The starting design is a 90-residue minibinder with three helices, and it sits with its second helix against the target and the other two adding contacts on either side. The target is an HTH marR-type domain-containing protein from Jeongeupia.

Target sequence: MRVDKDARQLRELVWRFVLEERDQLAAINLSQNSRILEMMYRVGPMTQSTLGQILNFEKSWISRMVDQLVAEGWVERTPNPQDRRSNILVLTAAGQTHAKDIGTMFDKHARDVLDRVSDEARDELLRAMTHLGNALPPRAGHG

Starting binder: SLLEKLEKKFERLEEQSEEVEKLLSEKSEEISDEAERLAKKFIFLYDFQKDIYKRLLKSGKPSKEKKEEILEDFNKLEEMGEEVLKELKK

All structures and outcomes here come from computation, and none from experiment.

In the middle of the interface, the binder's F44, L45 and F48 meet a greasy patch formed by the target's F57, W61 and M65. Binder residues L24, K40 and I43 gather around the target's W15, and salt bridges ring both patches. Each mutant is compared with its parent, the best design so far.

The first mutant changes D to N at position 73, and it is predicted to bind far more loosely than the parent. On the third helix, D73 rests against the target's W61 and forms a salt bridge with its R64. Asparagine keeps the shape without the charge, which suggests that the charge matters, though the mutant cannot be placed reliably on the target.

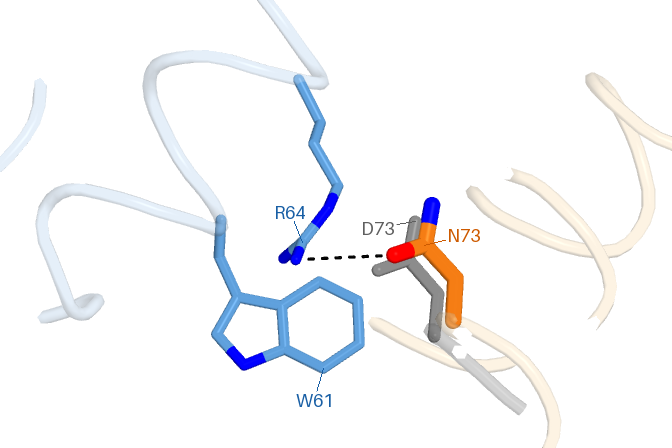
D to N at position 73 beside target W61 and R64, with the old side chain gray, the new one orange and target residues blue. Throughout, dashed lines are the polar contacts of just the one model drawn; the text goes by what most predictions agree on, which may be fewer bonds.

With E to S at position 36, the binder is predicted to hold the target more weakly. Glutamate pairs with the target's R8 and R11, whereas the short, neutral serine only grazes R11. Hydrogen bonds from the binder's S28 and D51 also disappear.

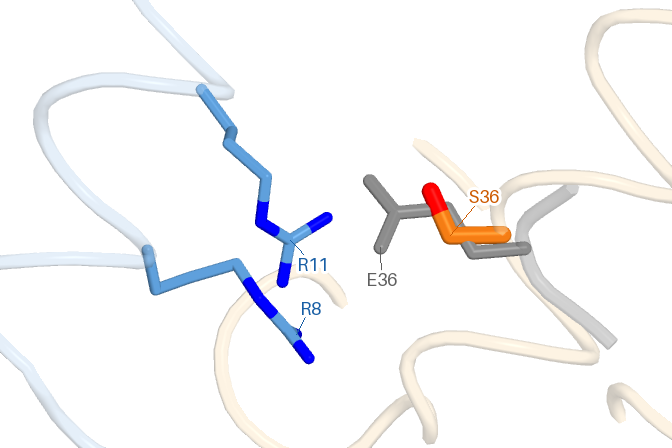
E to S at position 36, with target R8 and R11.

Changing E to D at position 21 gives a mutant expected to bind less tightly than the parent. The shorter acid still pairs with the target's R22, and the binder's D47 now does too. However, D47 and F44 both lose a contact with the target's Q32, so the cost may lie in that rearrangement.

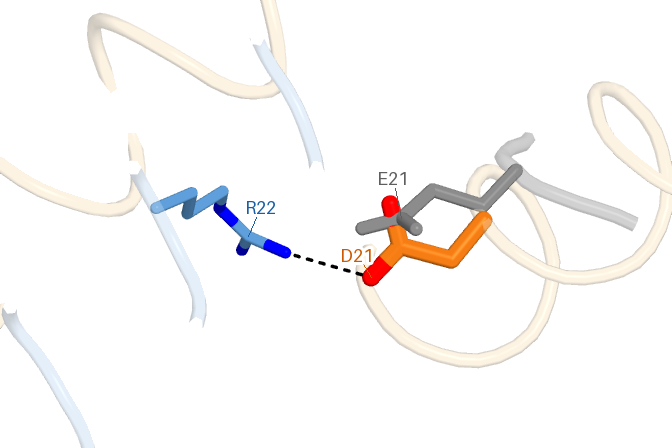
E to D at position 21, with target R22.

Two edits together, L to M at position 24 and K to R at position 76, are about neutral for modelled binding. Methionine only brushes the target's W15, while arginine stays against the target's W61 but drops the hydrogen bond to its S60. Neither edit is kept.

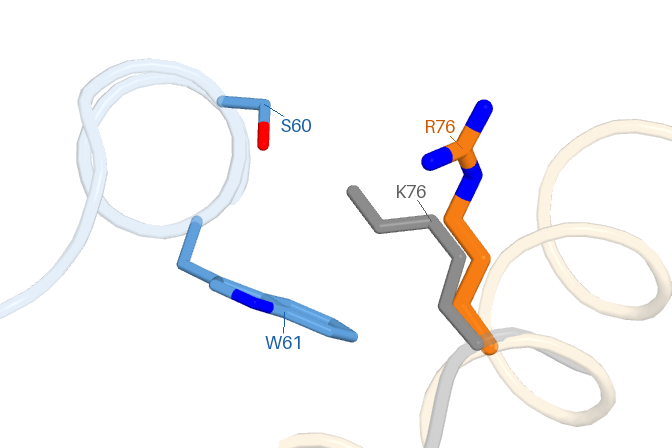
K to R at position 76, with target S60 and W61.

R to I at position 55 is a large predicted loss for binding. The arginine lies against the target's E72 and pairs with its charge, which a short hydrocarbon side chain cannot do. That is a plausible cause, but the mutant's binding position is too uncertain to confirm it.

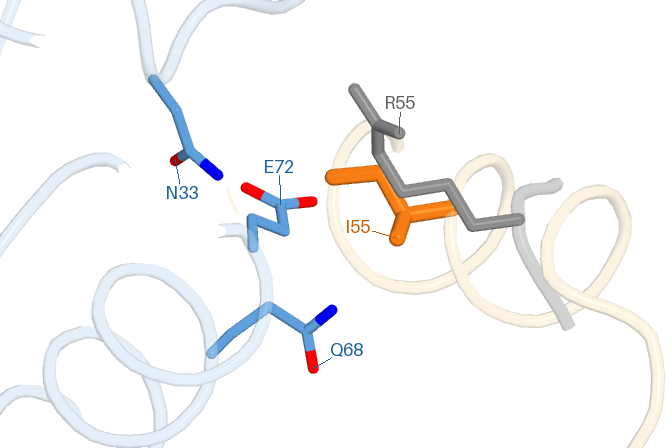
R to I at position 55, with target N33, Q68 and E72.

Swapping I to V at position 43 weakens the modelled binding. One carbon shorter, valine leaves the target's W15 and just skims its R22. The binder's S28, E36 and F44 each lose a contact as well, hinting that a small gap here unsettles a wider area.

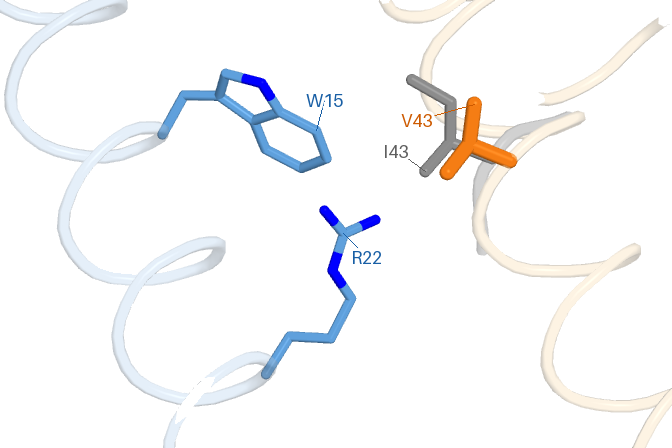
I to V at position 43, with target W15 and R22.

The mutant with L to A at position 24 is expected to be a much looser binder than the parent. Alanine cannot reach the target's W15 as leucine does, and the binder's I43 also comes off that ring. Covering the tryptophan's broad, nonpolar face appears to be important.

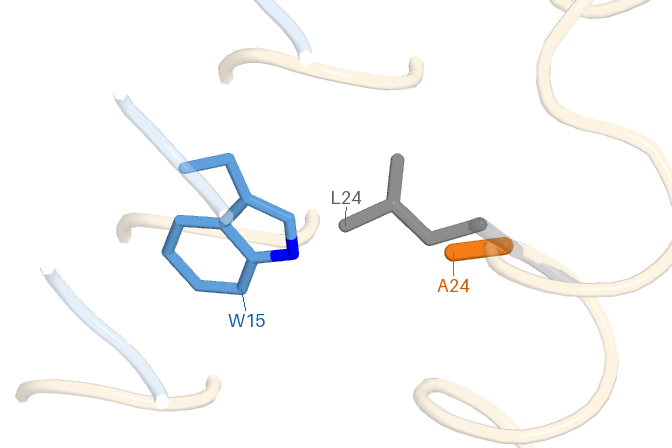
L to A at position 24, with target W15.

With R to E at position 37, the binder is predicted to grip the target more strongly. Either side chain makes only glancing contact with the target's N56, but the binder's K41 gains a hydrogen bond to the N56 backbone, and its K76 gains a salt bridge with the target's E58. The benefit may therefore be indirect. This mutant becomes the parent.

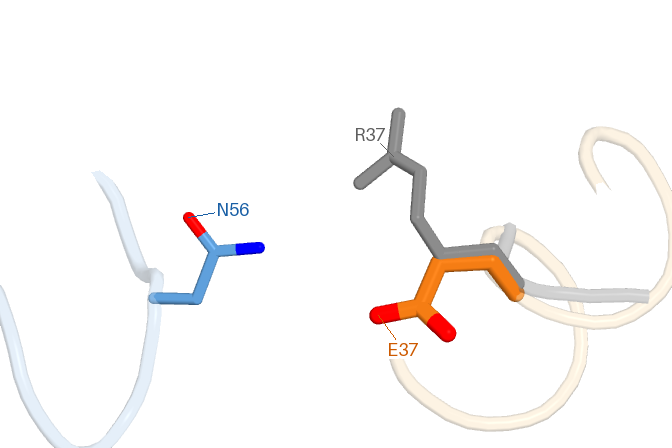
R to E at position 37, with target N56.

At the same spot, E to I at position 37 is expected to bind less tightly than the new parent. Isoleucine gives up the light touch on the target's N56 and finds no lasting partner. Since glutamate beats both a positive and a nonpolar residue, its negative charge may be what helps.

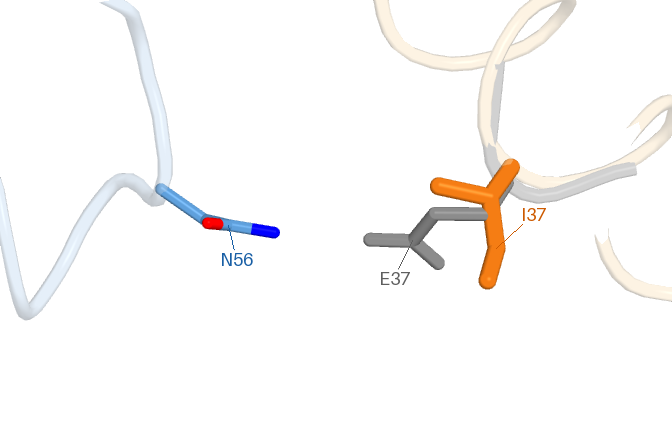
E to I at position 37, with target N56.

Combining I to V at position 52 with R to K at position 55 is predicted to make a better binder. Valine still sits against the target's Q68, and lysine preserves the salt bridge with its E72. These unchanged contacts don't explain the gain, and neither edit can be credited alone. Both are carried forward.

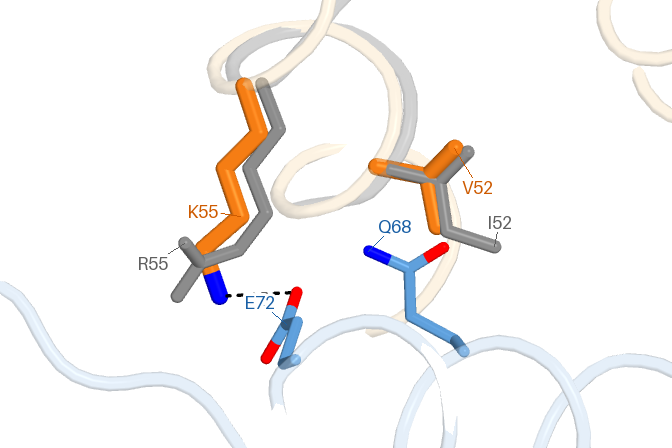
I to V at position 52 and R to K at position 55, with target Q68 and E72.

E to K at position 65 is computed to be neutral for binding. Neither residue keeps contact with the target, which may be why even a charge reversal is tolerated. The binder's I43 picks up contact with the target's W15, but the parent stays as it is.

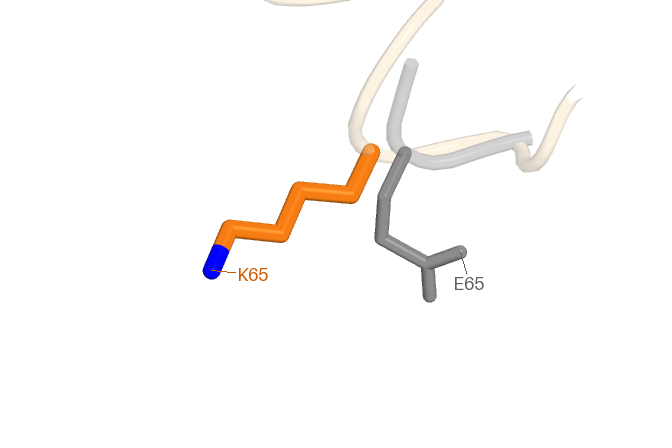
E to K at position 65, with no target residue near enough to draw.

Switching K to E at position 40 weakens predicted binding. Lysine sits near the target's positive R11, so an acid looks attractive on paper. Glutamate removes that repulsion and still leans on the target's W15, leaving the loss unexplained by the contacts.

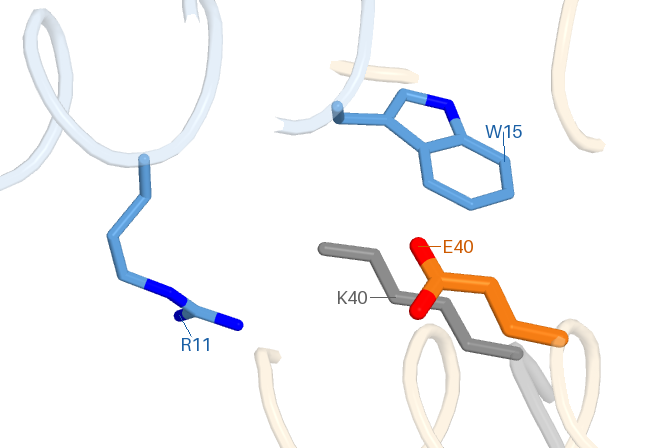
K to E at position 40, with target R11 and W15.

The mutant carrying K to Y at position 41 is expected to bind far more loosely than the parent. Lysine lies along the target's N56 and F57 and donates a hydrogen bond to the N56 backbone. A rigid, bulky ring may not fit that space, although no dependable model of the complex emerges.

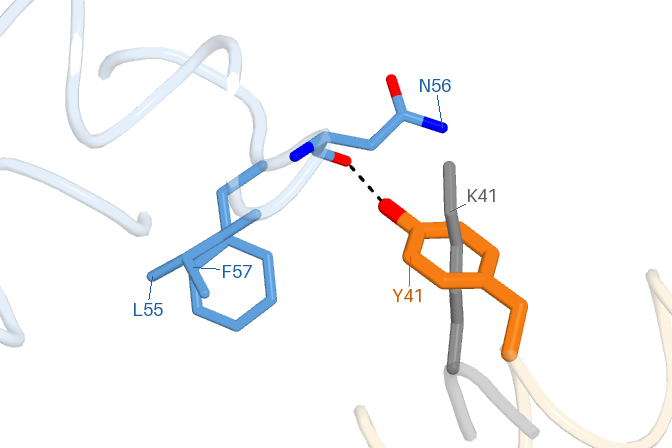
K to Y at position 41, with target L55, N56 and F57.

Pairing L to A at position 24 with K to S at position 58 gives a binder predicted to hold on more weakly. Position 58 has no lasting target contact before or after. Alanine again loses the target's W15, making it the likelier cause given its earlier result alone.

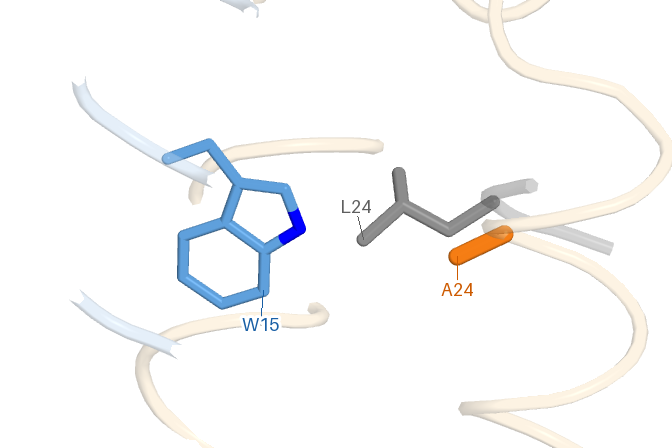
L to A at position 24, with target W15.

With F to L at position 44 and K to L at position 76, the mutant is expected to bind much less tightly. Phenylalanine reaches the target's Q32, I36, F57 and M65, of which leucine keeps only F57. At position 76, leucine loses the polar links to the target's E58 and S60 and hardly meets its W61. Either edit, or both, could be responsible.

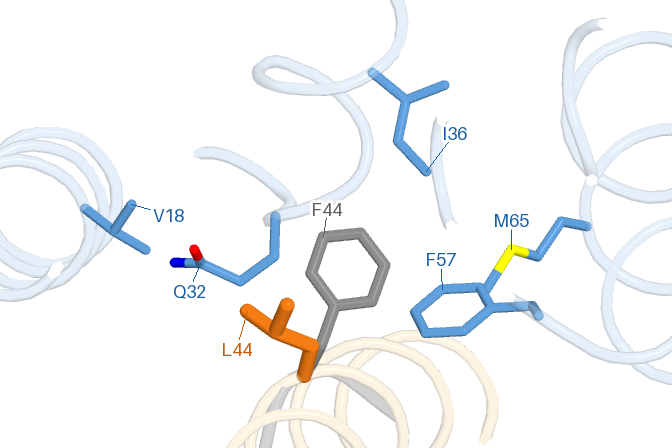
F to L at position 44, with target V18, Q32, I36, F57 and M65.

L to F at position 45 is computed to make a far worse binder. The ring touches the target's F57 and W61 just as leucine does, but the binder's K41, F44 and D47 lose contacts with the target's N56, M65 and Q32, respectively. The extra bulk seems to push its neighbours out of place.

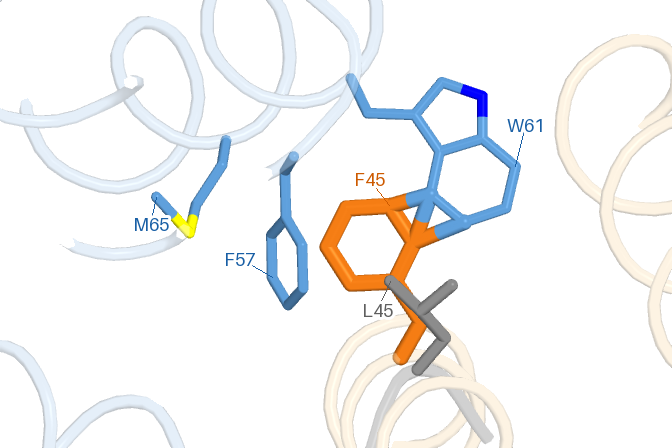
L to F at position 45, with target F57, W61 and M65.

On its own, K to S at position 58 is neutral for predicted binding and is not kept. Neither side chain settles against the target. This supports the idea that alanine at position 24 caused the loss when the two were paired.

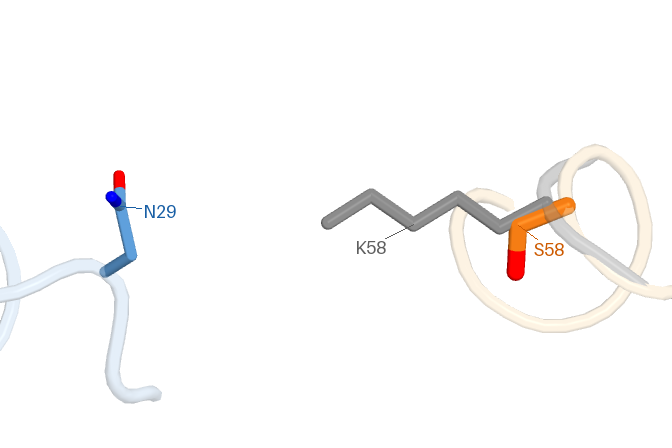
K to S at position 58, with target N29.

Together, D to W at position 51 and L to R at position 77 greatly weaken the modelled binding. Where aspartate rests on the target's S31, tryptophan spreads across its L30, S31, N33, Q68, E72 and W74 and hydrogen-bonds to its N29 backbone. Arginine stays on the target's W61 but brings a charge to a greasy contact, and the binder's E69 no longer lies against the target's R64. The blame can't be divided, but more contact evidently need not mean a better design.

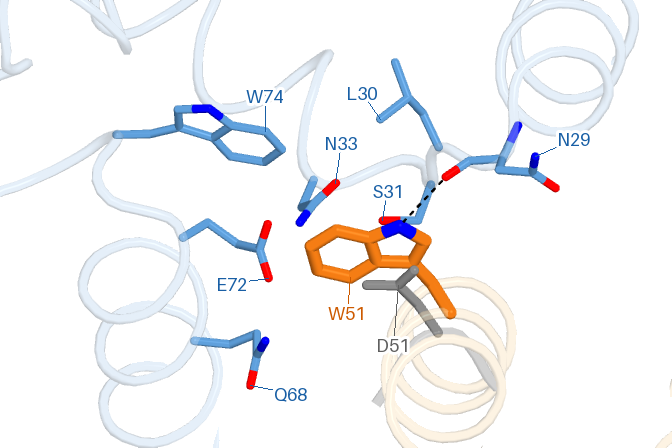
D to W at position 51, with target N29, L30, S31, N33, Q68, E72 and W74.

The mutant with E to Q at position 69 is predicted to bind more tightly than the parent. Glutamine stays against the target's R64 but gives up the salt bridge. Meanwhile, the binder's I43 and D47 gain contact with the target's W15 and S31, and F44 loses the target's I36. A small resettling of the interface may outweigh the lost charge pair, and the edit is kept.

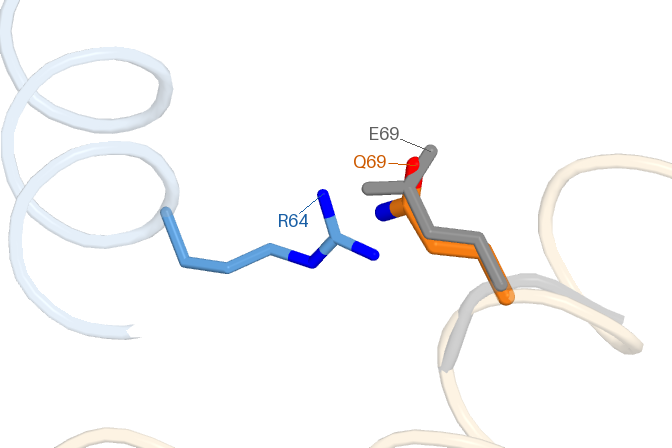
E to Q at position 69, with target R64.

That mutant is the best design overall and is predicted to bind far better than the start. It carries R to E at position 37, I to V at position 52, R to K at position 55 and E to Q at position 69.

Final binder: SLLEKLEKKFERLEEQSEEVEKLLSEKSEEISDEAEELAKKFIFLYDFQKDVYKKLLKSGKPSKEKKEQILEDFNKLEEMGEEVLKELKK

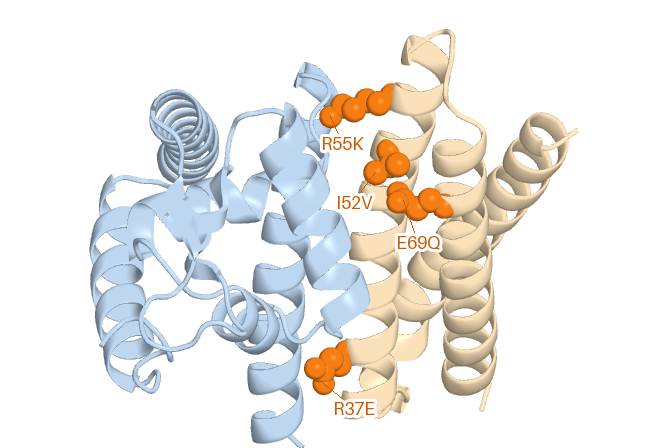
The final complex, with the target pale blue, the binder pale orange and side chains that differ from the start as orange spheres.

For this target, the predictions favor a binder with closely fitted nonpolar side chains: F44, L45 and F48 over the target's F57, W61 and M65, and L24 and I43 on its W15. Size appears to matter in both directions. Avoid shrinking positions 24 and 43, and avoid aromatic rings at 41 and 45.

Around those patches, the predictions favor glutamates at binder positions 21 and 36 and aspartate at 73 facing the target's arginines, with a positive residue at 55 facing its E72. They also favor E37 and K41 beside the target's N56, lysine at 40, and probably a long positive side chain at 76. Positions 58 and 65, off the interface, tolerate the changes tried. Avoid assuming that every target arginine wants another acid, since lysine at 40 and neutral glutamine at 69 are both predicted to do better than glutamate.